# Reshaping a minibinder against a PqqD family chaperone

We began with a 93-residue minibinder that laid helices and a short strand against its target, a lasso peptide biosynthesis PqqD family chaperone from Gammaproteobacteria.

Target sequence: MLNINKTIKRTEGIVEVVIDGELVMMSIENGAYYGLDTVASRVWELIEKPQTIKAICEQLLEEFDVTKEQCLEDIFTFLNSMDEQKVIDIVN

Starting design: SKEEAYKKLTKVLQPVFKAFVKRQRKKRKKEGEEEPEKKFKGYVEYPASMPSFTEIYRDYVAALKEKGLPELIPLIEEPHEKRMGAYAEAMMQ

The predicted pose of the binder on its target:
């Protein structure tokens, strides 16, 4: 179960490029390709070094017009999906 | 270690992947095709069945050989073959 105190880090073996503001990623282990939207791309940038979900959300609230409740709901959904795809690691 | 191998792989494969994405985007614009729609969930998984995946895999292998790292090729070969095999089975249904 994710909570704001969990730390998120990038998994190894993810190849990413940015072209025209679009972040596109390839997972070596999965052989799968992903395109990230603007908010997801920002989250990926924020976890260049490991970060807590709390810190990620605080930064997103400064940059995007969203309520805290909506931000947490969206980020938990996104991070759970990325964990399922083995693109991030959840570190306690 | 697997982690160190993946770090080496990402450094070699990134420029190849970037060139590939640029070619695909240029090809779509030249043919007048629209970009795939992106929805909130943070990402869209591109299907392995895209014909271009064989092309980029060959480019990956060539780059690893050029950099003197052919021992890393197996790490990309198995995932690639697995996805291409699944695509071939689906198309025969």
């Amino acid at each position: 179960m994710l909570n704001i105190n969990k730390t998120i880090k990038r998994t190894e073996g993810i190849v990413e490029v940015v072209i025209d503001g679009e972040l596109v990623m390839m997972s070596i282990e999965n052989g799968a390709y992903y395109g990230l939207d603007t908010v997801a791309s920002r989250v990926w940038e924020l976890i260049e070094k490991p970060q807590t979900i709390k810190a990620i959300c605080e930064q997103l609230l400064e940059e995007f017009d969203v309520t805290k409740e909506q931000c947490l709901e969206d980020i938990f959904t996104f991070l759970n999906s990325m964990d399922e795809q083995k693109v991030i690691d959840i570190v306690n | 270690s697997k982690e160190e191998a993946y770090k080496k792989l990402t450094k070699v494969l990134q420029p190849v992947f970037k060139a590939f994405v640029k070619r695909q985007r240029k090809k779509r614009k030249k043919e007048g095709e629209e970009e795939p729609e992106k929805k909130f969930k943070g990402y869209v998984e591109y299907p392995a069945s895209m014909p271009s995946f064989t092309e980029i895999y060959r480019d990956y292998v060539a780059a690893l050989k050029e950099k003197g790292l052919p021992e890393l090729i197996p790490l990309i070969e198995e995932p690639h073959e697995k996805r291409m095999g699944a695509y071939a089975e689906a198309m025969m249904q």

The binder's first helix ran across the target's sheet, over V15, V17, I19, V24 and M26. Its second strand paired with the backbone of target Y33 and G35, while its other helices reached toward the target's stretch from M26 to Y33.

Every structure and every change in binding here was predicted, and none was measured. Each mutant was compared with the parent sequence, meaning the best design up to that point.

## 1. K18W and P79L

K18W with P79L gave a predicted loss. In the first helix, tryptophan touched the same target residues as lysine, V17 and I19. In the third, leucine traded proline's contact with target E29 for I28 and G31, while binder L13 left I28. Neither replacement could be blamed alone.

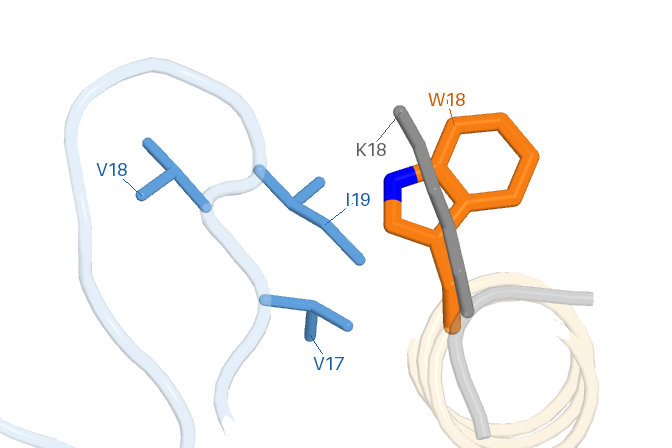
K18W beside target V17, V18 and I19, with the old side chain gray, the new one orange and the target's residues blue. These views use one predicted model apiece and draw its polar contacts as dashes; a bond that most other predictions lack is treated as absent in the text.

## 2. E37K and K38P

E37K and K38P left predicted binding about unchanged, so the parent stayed. Position 37 made no lasting contact either way. Proline gave up K38's salt bridge to target E22 and its hydrogen bond to the L36 backbone. Perhaps in compensation, binder K41 paired with target D74, and binder G42 hydrogen-bonded to target D37.

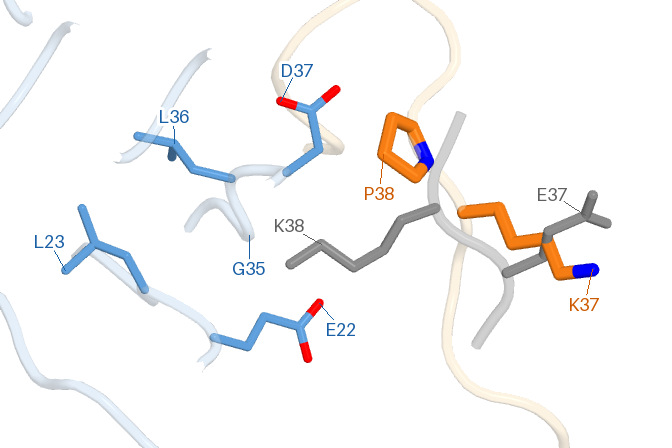
K38P and E37K with target E22, L36 and D37.

## 3. A48V and H80Y

A48V with H80Y brought a large predicted gain. The loop alanine had held no stable contact, but valine nestled against target G31, A32 and Y33, and its backbone hydrogen-bonded to that of G31. Y80 only grazed target I28. Valine, which favors an extended backbone, seemed the likelier cause, though it was not tested alone. Both replacements entered the parent sequence.

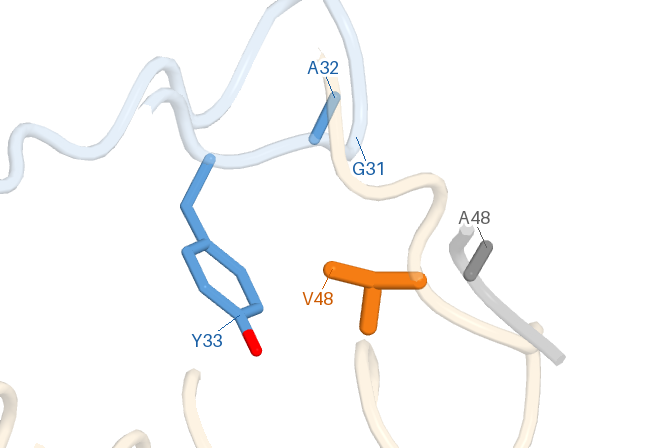
A48V beside target G31, A32 and Y33.

## 4. F17K and F40D

The pair F17K and F40D was computed to be strongly unfavorable. Binder F17 had covered target V15, V17, V24, M25, M26 and Y33. Lysine hydrogen-bonded to the V15 backbone but lost V24 and Y33, and burying its charge in this greasy patch was plausibly costly. D40, which left target S81 and just brushed T77, may have contributed too.

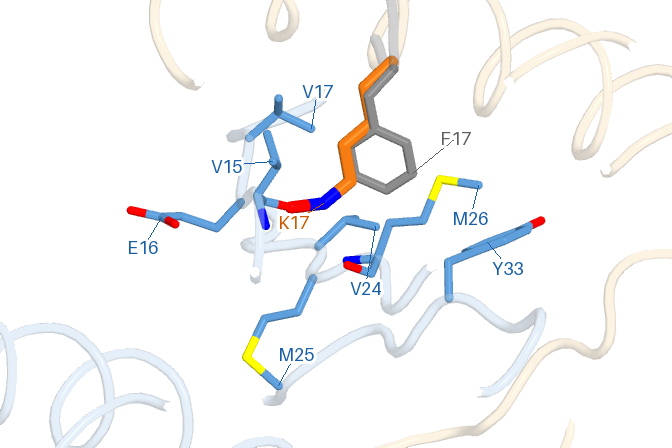
F17K among target V15, V17, V24, M25, M26 and Y33.

## 5. V44T

On its own, V44T produced a predicted gain and was carried forward. Both residues made the same backbone hydrogen bond to target G35, so the contacts did not explain the result. Threonine retains the branched shape that suits a strand, and its hydroxyl may be more comfortable near water.

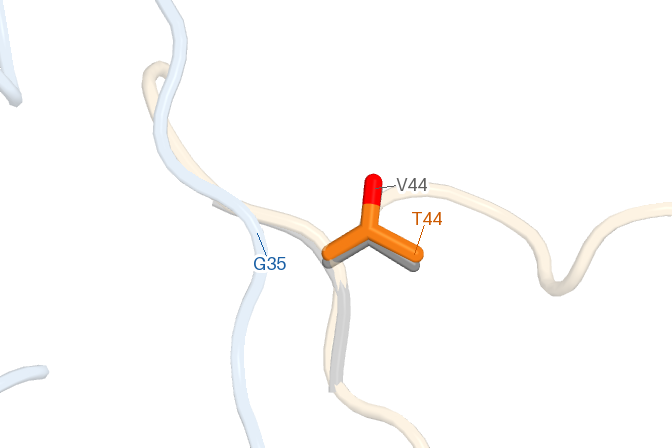
V44T beside target G35.

## 6. F17L

F17L was computed to be roughly neutral, and phenylalanine stayed. Leucine still lay against target V15, V17 and M26, although it no longer reached V24, M25 or Y33. Given the earlier lysine mutant, nonpolar character seemed to matter more here than the full reach of the ring.

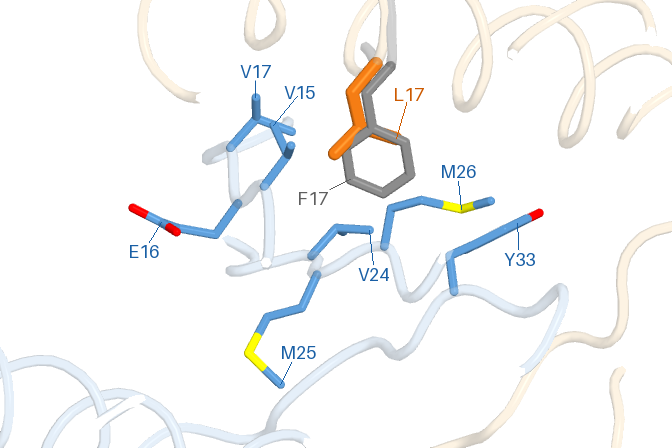
F17L among target V15, V17, V24, M25, M26 and Y33.

## 7. F40E and F53P

A large predicted loss followed F40E and F53P. Position 40 went from no persistent contact to skimming target T77. Binder F53 had rested against target M26, I28 and G31, and proline lost them all. Lacking a backbone NH, it may also have distorted the second helix, although the glutamate's share remained unknown.

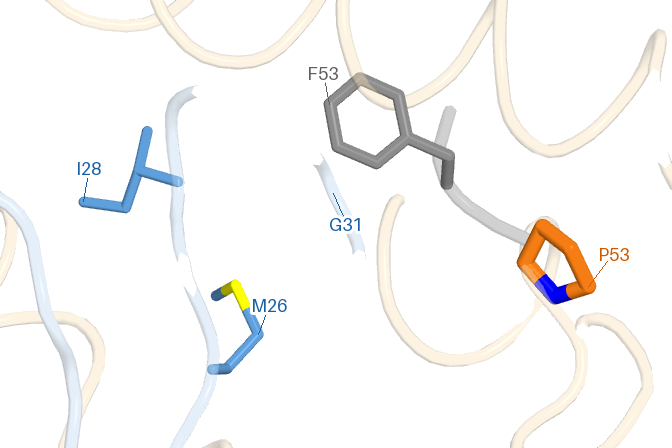
F53P with target M26, I28 and G31.

## 8. K30E, F40Y and F53H

Together, K30E, F40Y and F53H were computed to be favorable and became the new parent sequence. Positions 30 and 40 had no regular target contact before or after. Histidine gave up target M26 and G31 but stayed against I28 and hydrogen-bonded to the backbone of I28 and N30. A polar ring plausibly suited this loop, though its effect was not isolated. Binder E45 also gained a hydrogen bond to target Q85.

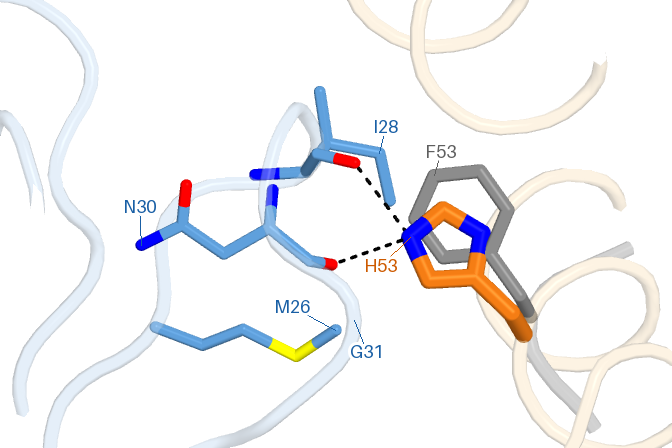
F53H with target M26, I28, N30 and G31.

## 9. V48E

V48E alone caused a large predicted loss. Glutamate touched and hydrogen-bonded to target Y33, but lost valine's contacts with G31 and A32, including the backbone hydrogen bond. Alanine had lacked that bond too, suggesting that a compact, branched side chain helped seat this binder loop.

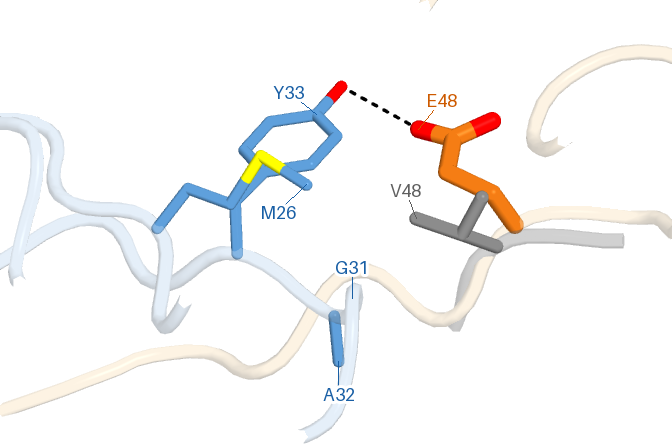
V48E with target G31, A32 and Y33.

## 10. E3M, T10F and Y46L

Combining E3M, T10F and Y46L was computed to be very unfavorable. Methionine removed a like-charge approach to target E12, F10 kept threonine's contacts with target G13 and V15, and L46 preserved the strand pairing with target Y33 while also touching Y34. These local changes offered little explanation. Elsewhere, binder K41 lost touch with target D74 and T77, and binder E45 lost its bond to Q85.

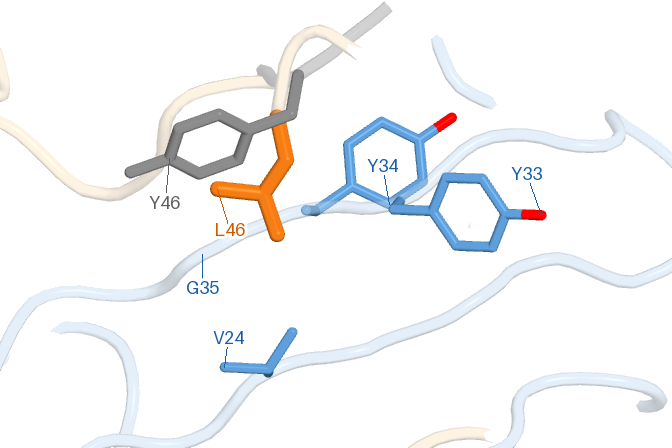
Y46L with target V24, Y33, Y34 and G35.

## 11. Y6E, K18M and P79I

With Y6E, K18M and P79I, the predicted loss was large. Y6 had lain against target E12 and G13, whereas glutamate brought a negative charge near E12, probably causing repulsion. M18 retained target V17 and I19, but I79 abandoned proline's contacts with target I28 and E29. The cost could have been shared.

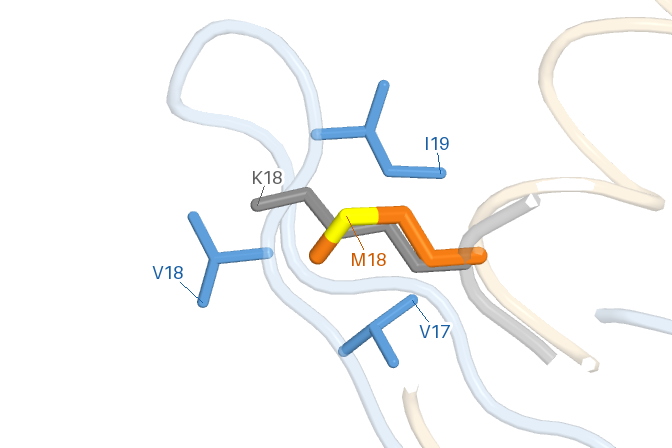
K18M beside target V17, V18 and I19.

## 12. E45S

The single replacement E45S led to a large predicted loss. Glutamate had stretched across target A32 and Y34 to hydrogen-bond with Q85. Serine only grazed target Y33, and the binder settled in a different position. This strand site apparently needed length as well as polarity.

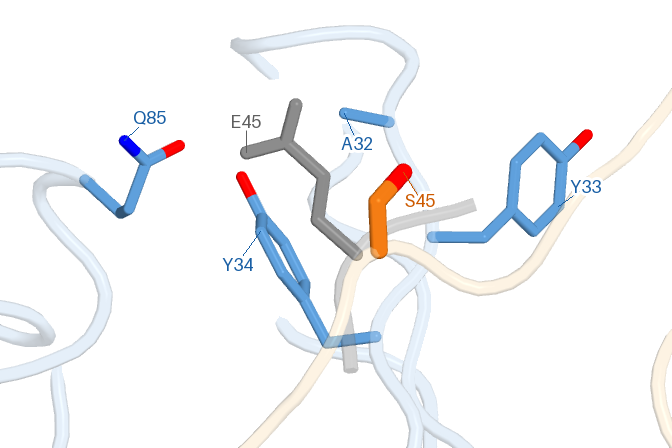
E45S with target A32, Y33, Y34 and Q85.

## 13. T10N, V21L and Y46L

T10N, V21L and Y46L proved strongly unfavorable in the computation. Asparagine left target G13 and hydrogen-bonded to the I14 backbone, L21 exchanged target Y33 for V17, and L46 kept the strand pairing while adding target Y34 and G35. The binder moved, and its Q24 also left target Y33. New local contacts seemingly could not make up for the altered fit.

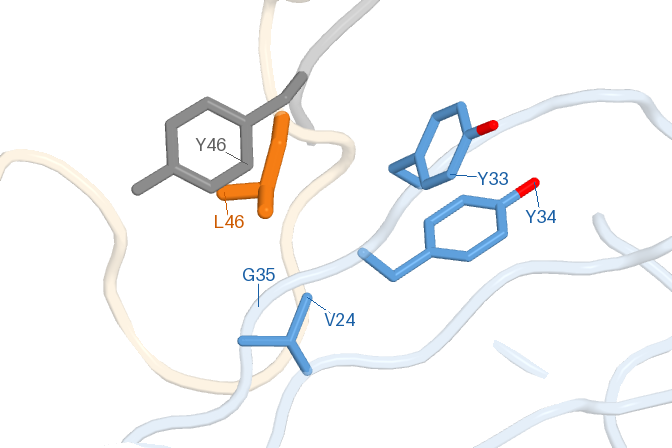
Y46L with target V24, Y33, Y34 and G35.

## 14. F20W and Q24W

Introducing F20W and Q24W resulted in a large predicted loss. F20 had lightly touched target M26 and Y33. W20 leaned on Y33, but W24 lost glutamine's contact with that ring, as did binder V21. The bulky tryptophans, a helical turn apart, may have crowded this area.

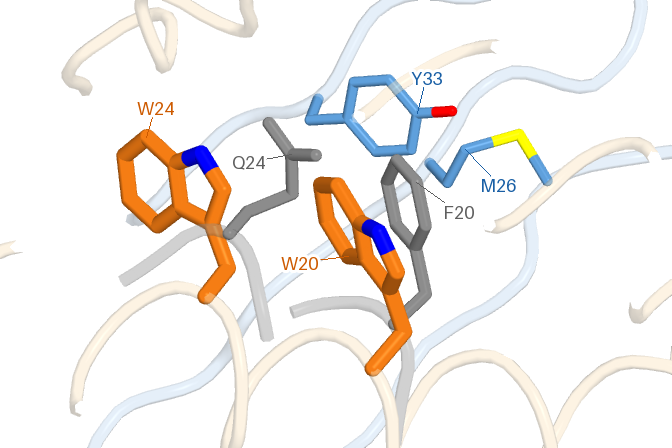
F20W and Q24W with target M26 and Y33.

## 15. F17H, Y43D and Y46T

The mutant carrying F17H, Y43D and Y46T was computed to be highly unfavorable. Histidine hydrogen-bonded to the target V24 backbone but lost M25 and M26. D43 forfeited tyrosine's seat among target Y34, L36, F78, S81 and M82, and T46 lost the pairing with target Y33. The binder was displaced, probably reflecting the combined removal of nonpolar surface.

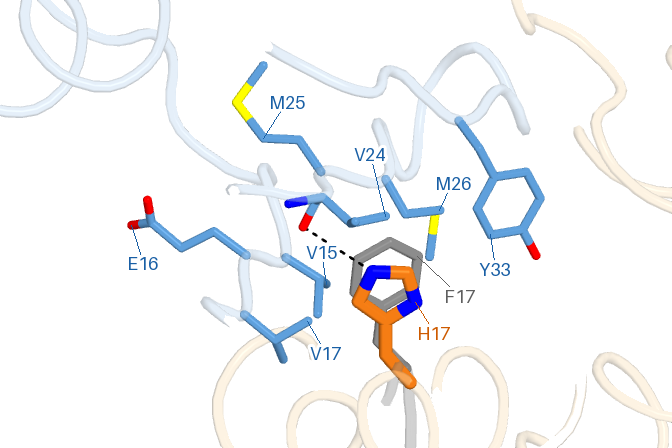
F17H among target V15, V17, V24, M25, M26 and Y33.

## 16. Y6H, Y46I and I76V

Y6H, Y46I and I76V yielded a predicted loss. H6 kept target E12 and G13 and added a hydrogen bond to the G13 backbone. I46 maintained the pairing with target Y33, and position 76 still just brushed target I28. The cause was unclear, although the hydrogen bonds from binder E45 to target Q85 and binder H53 to target N30 disappeared.

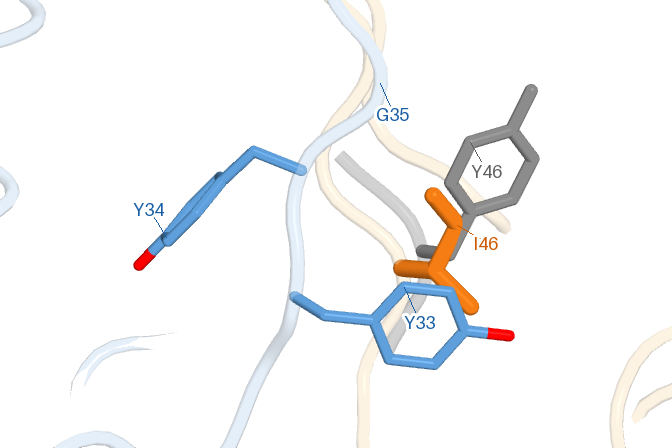
Y46I with target Y33, Y34 and G35.

## What the predictions favored

The best design was mutant 8, carrying K30E, F40Y, V44T, A48V, F53H and H80Y. It had a confidently modelled interface and a large predicted gain over the start.

Final design: SKEEAYKKLTKVLQPVFKAFVKRQRKKRKEEGEEEPEKKYKGYTEYPVSMPSHTEIYRDYVAALKEKGLPELIPLIEEPYEKRMGAYAEAMMQ

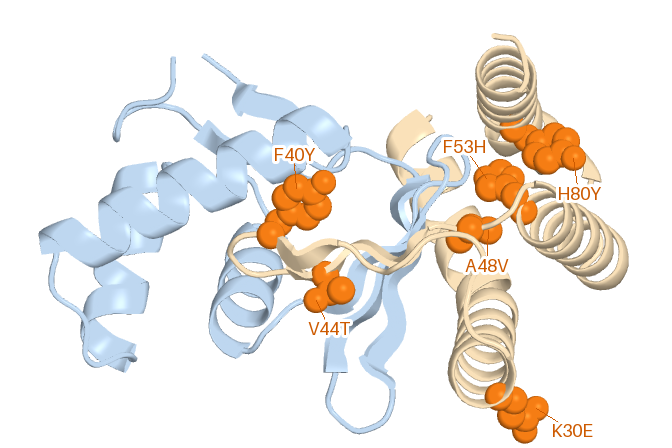
The final complex, with the target pale blue, the binder pale orange and side chains that differ from the start as orange spheres.

The predictions favored a binder strand paired with target Y33 and G35, extended by a backbone bond to G31. Along it, single replacements supported threonine at 44, a long polar residue at 45 reaching target Q85, and valine over glutamate at 48. Binder Y43 filled the largely hydrophobic site around target F78 and M82. Every mutant replacing Y43 or Y46 gave a predicted loss, though always alongside other changes.

On the helices, the models preferred phenylalanine or leucine at 17, over target V15, V17 and M26. Histidine at 53 appeared to suit the backbone of target I28 and N30. With the caution due to combined replacements, the predictions argued against charge at 17 or 43, acid at 6 near target E12, proline at 53, and paired tryptophans at 20 and 24.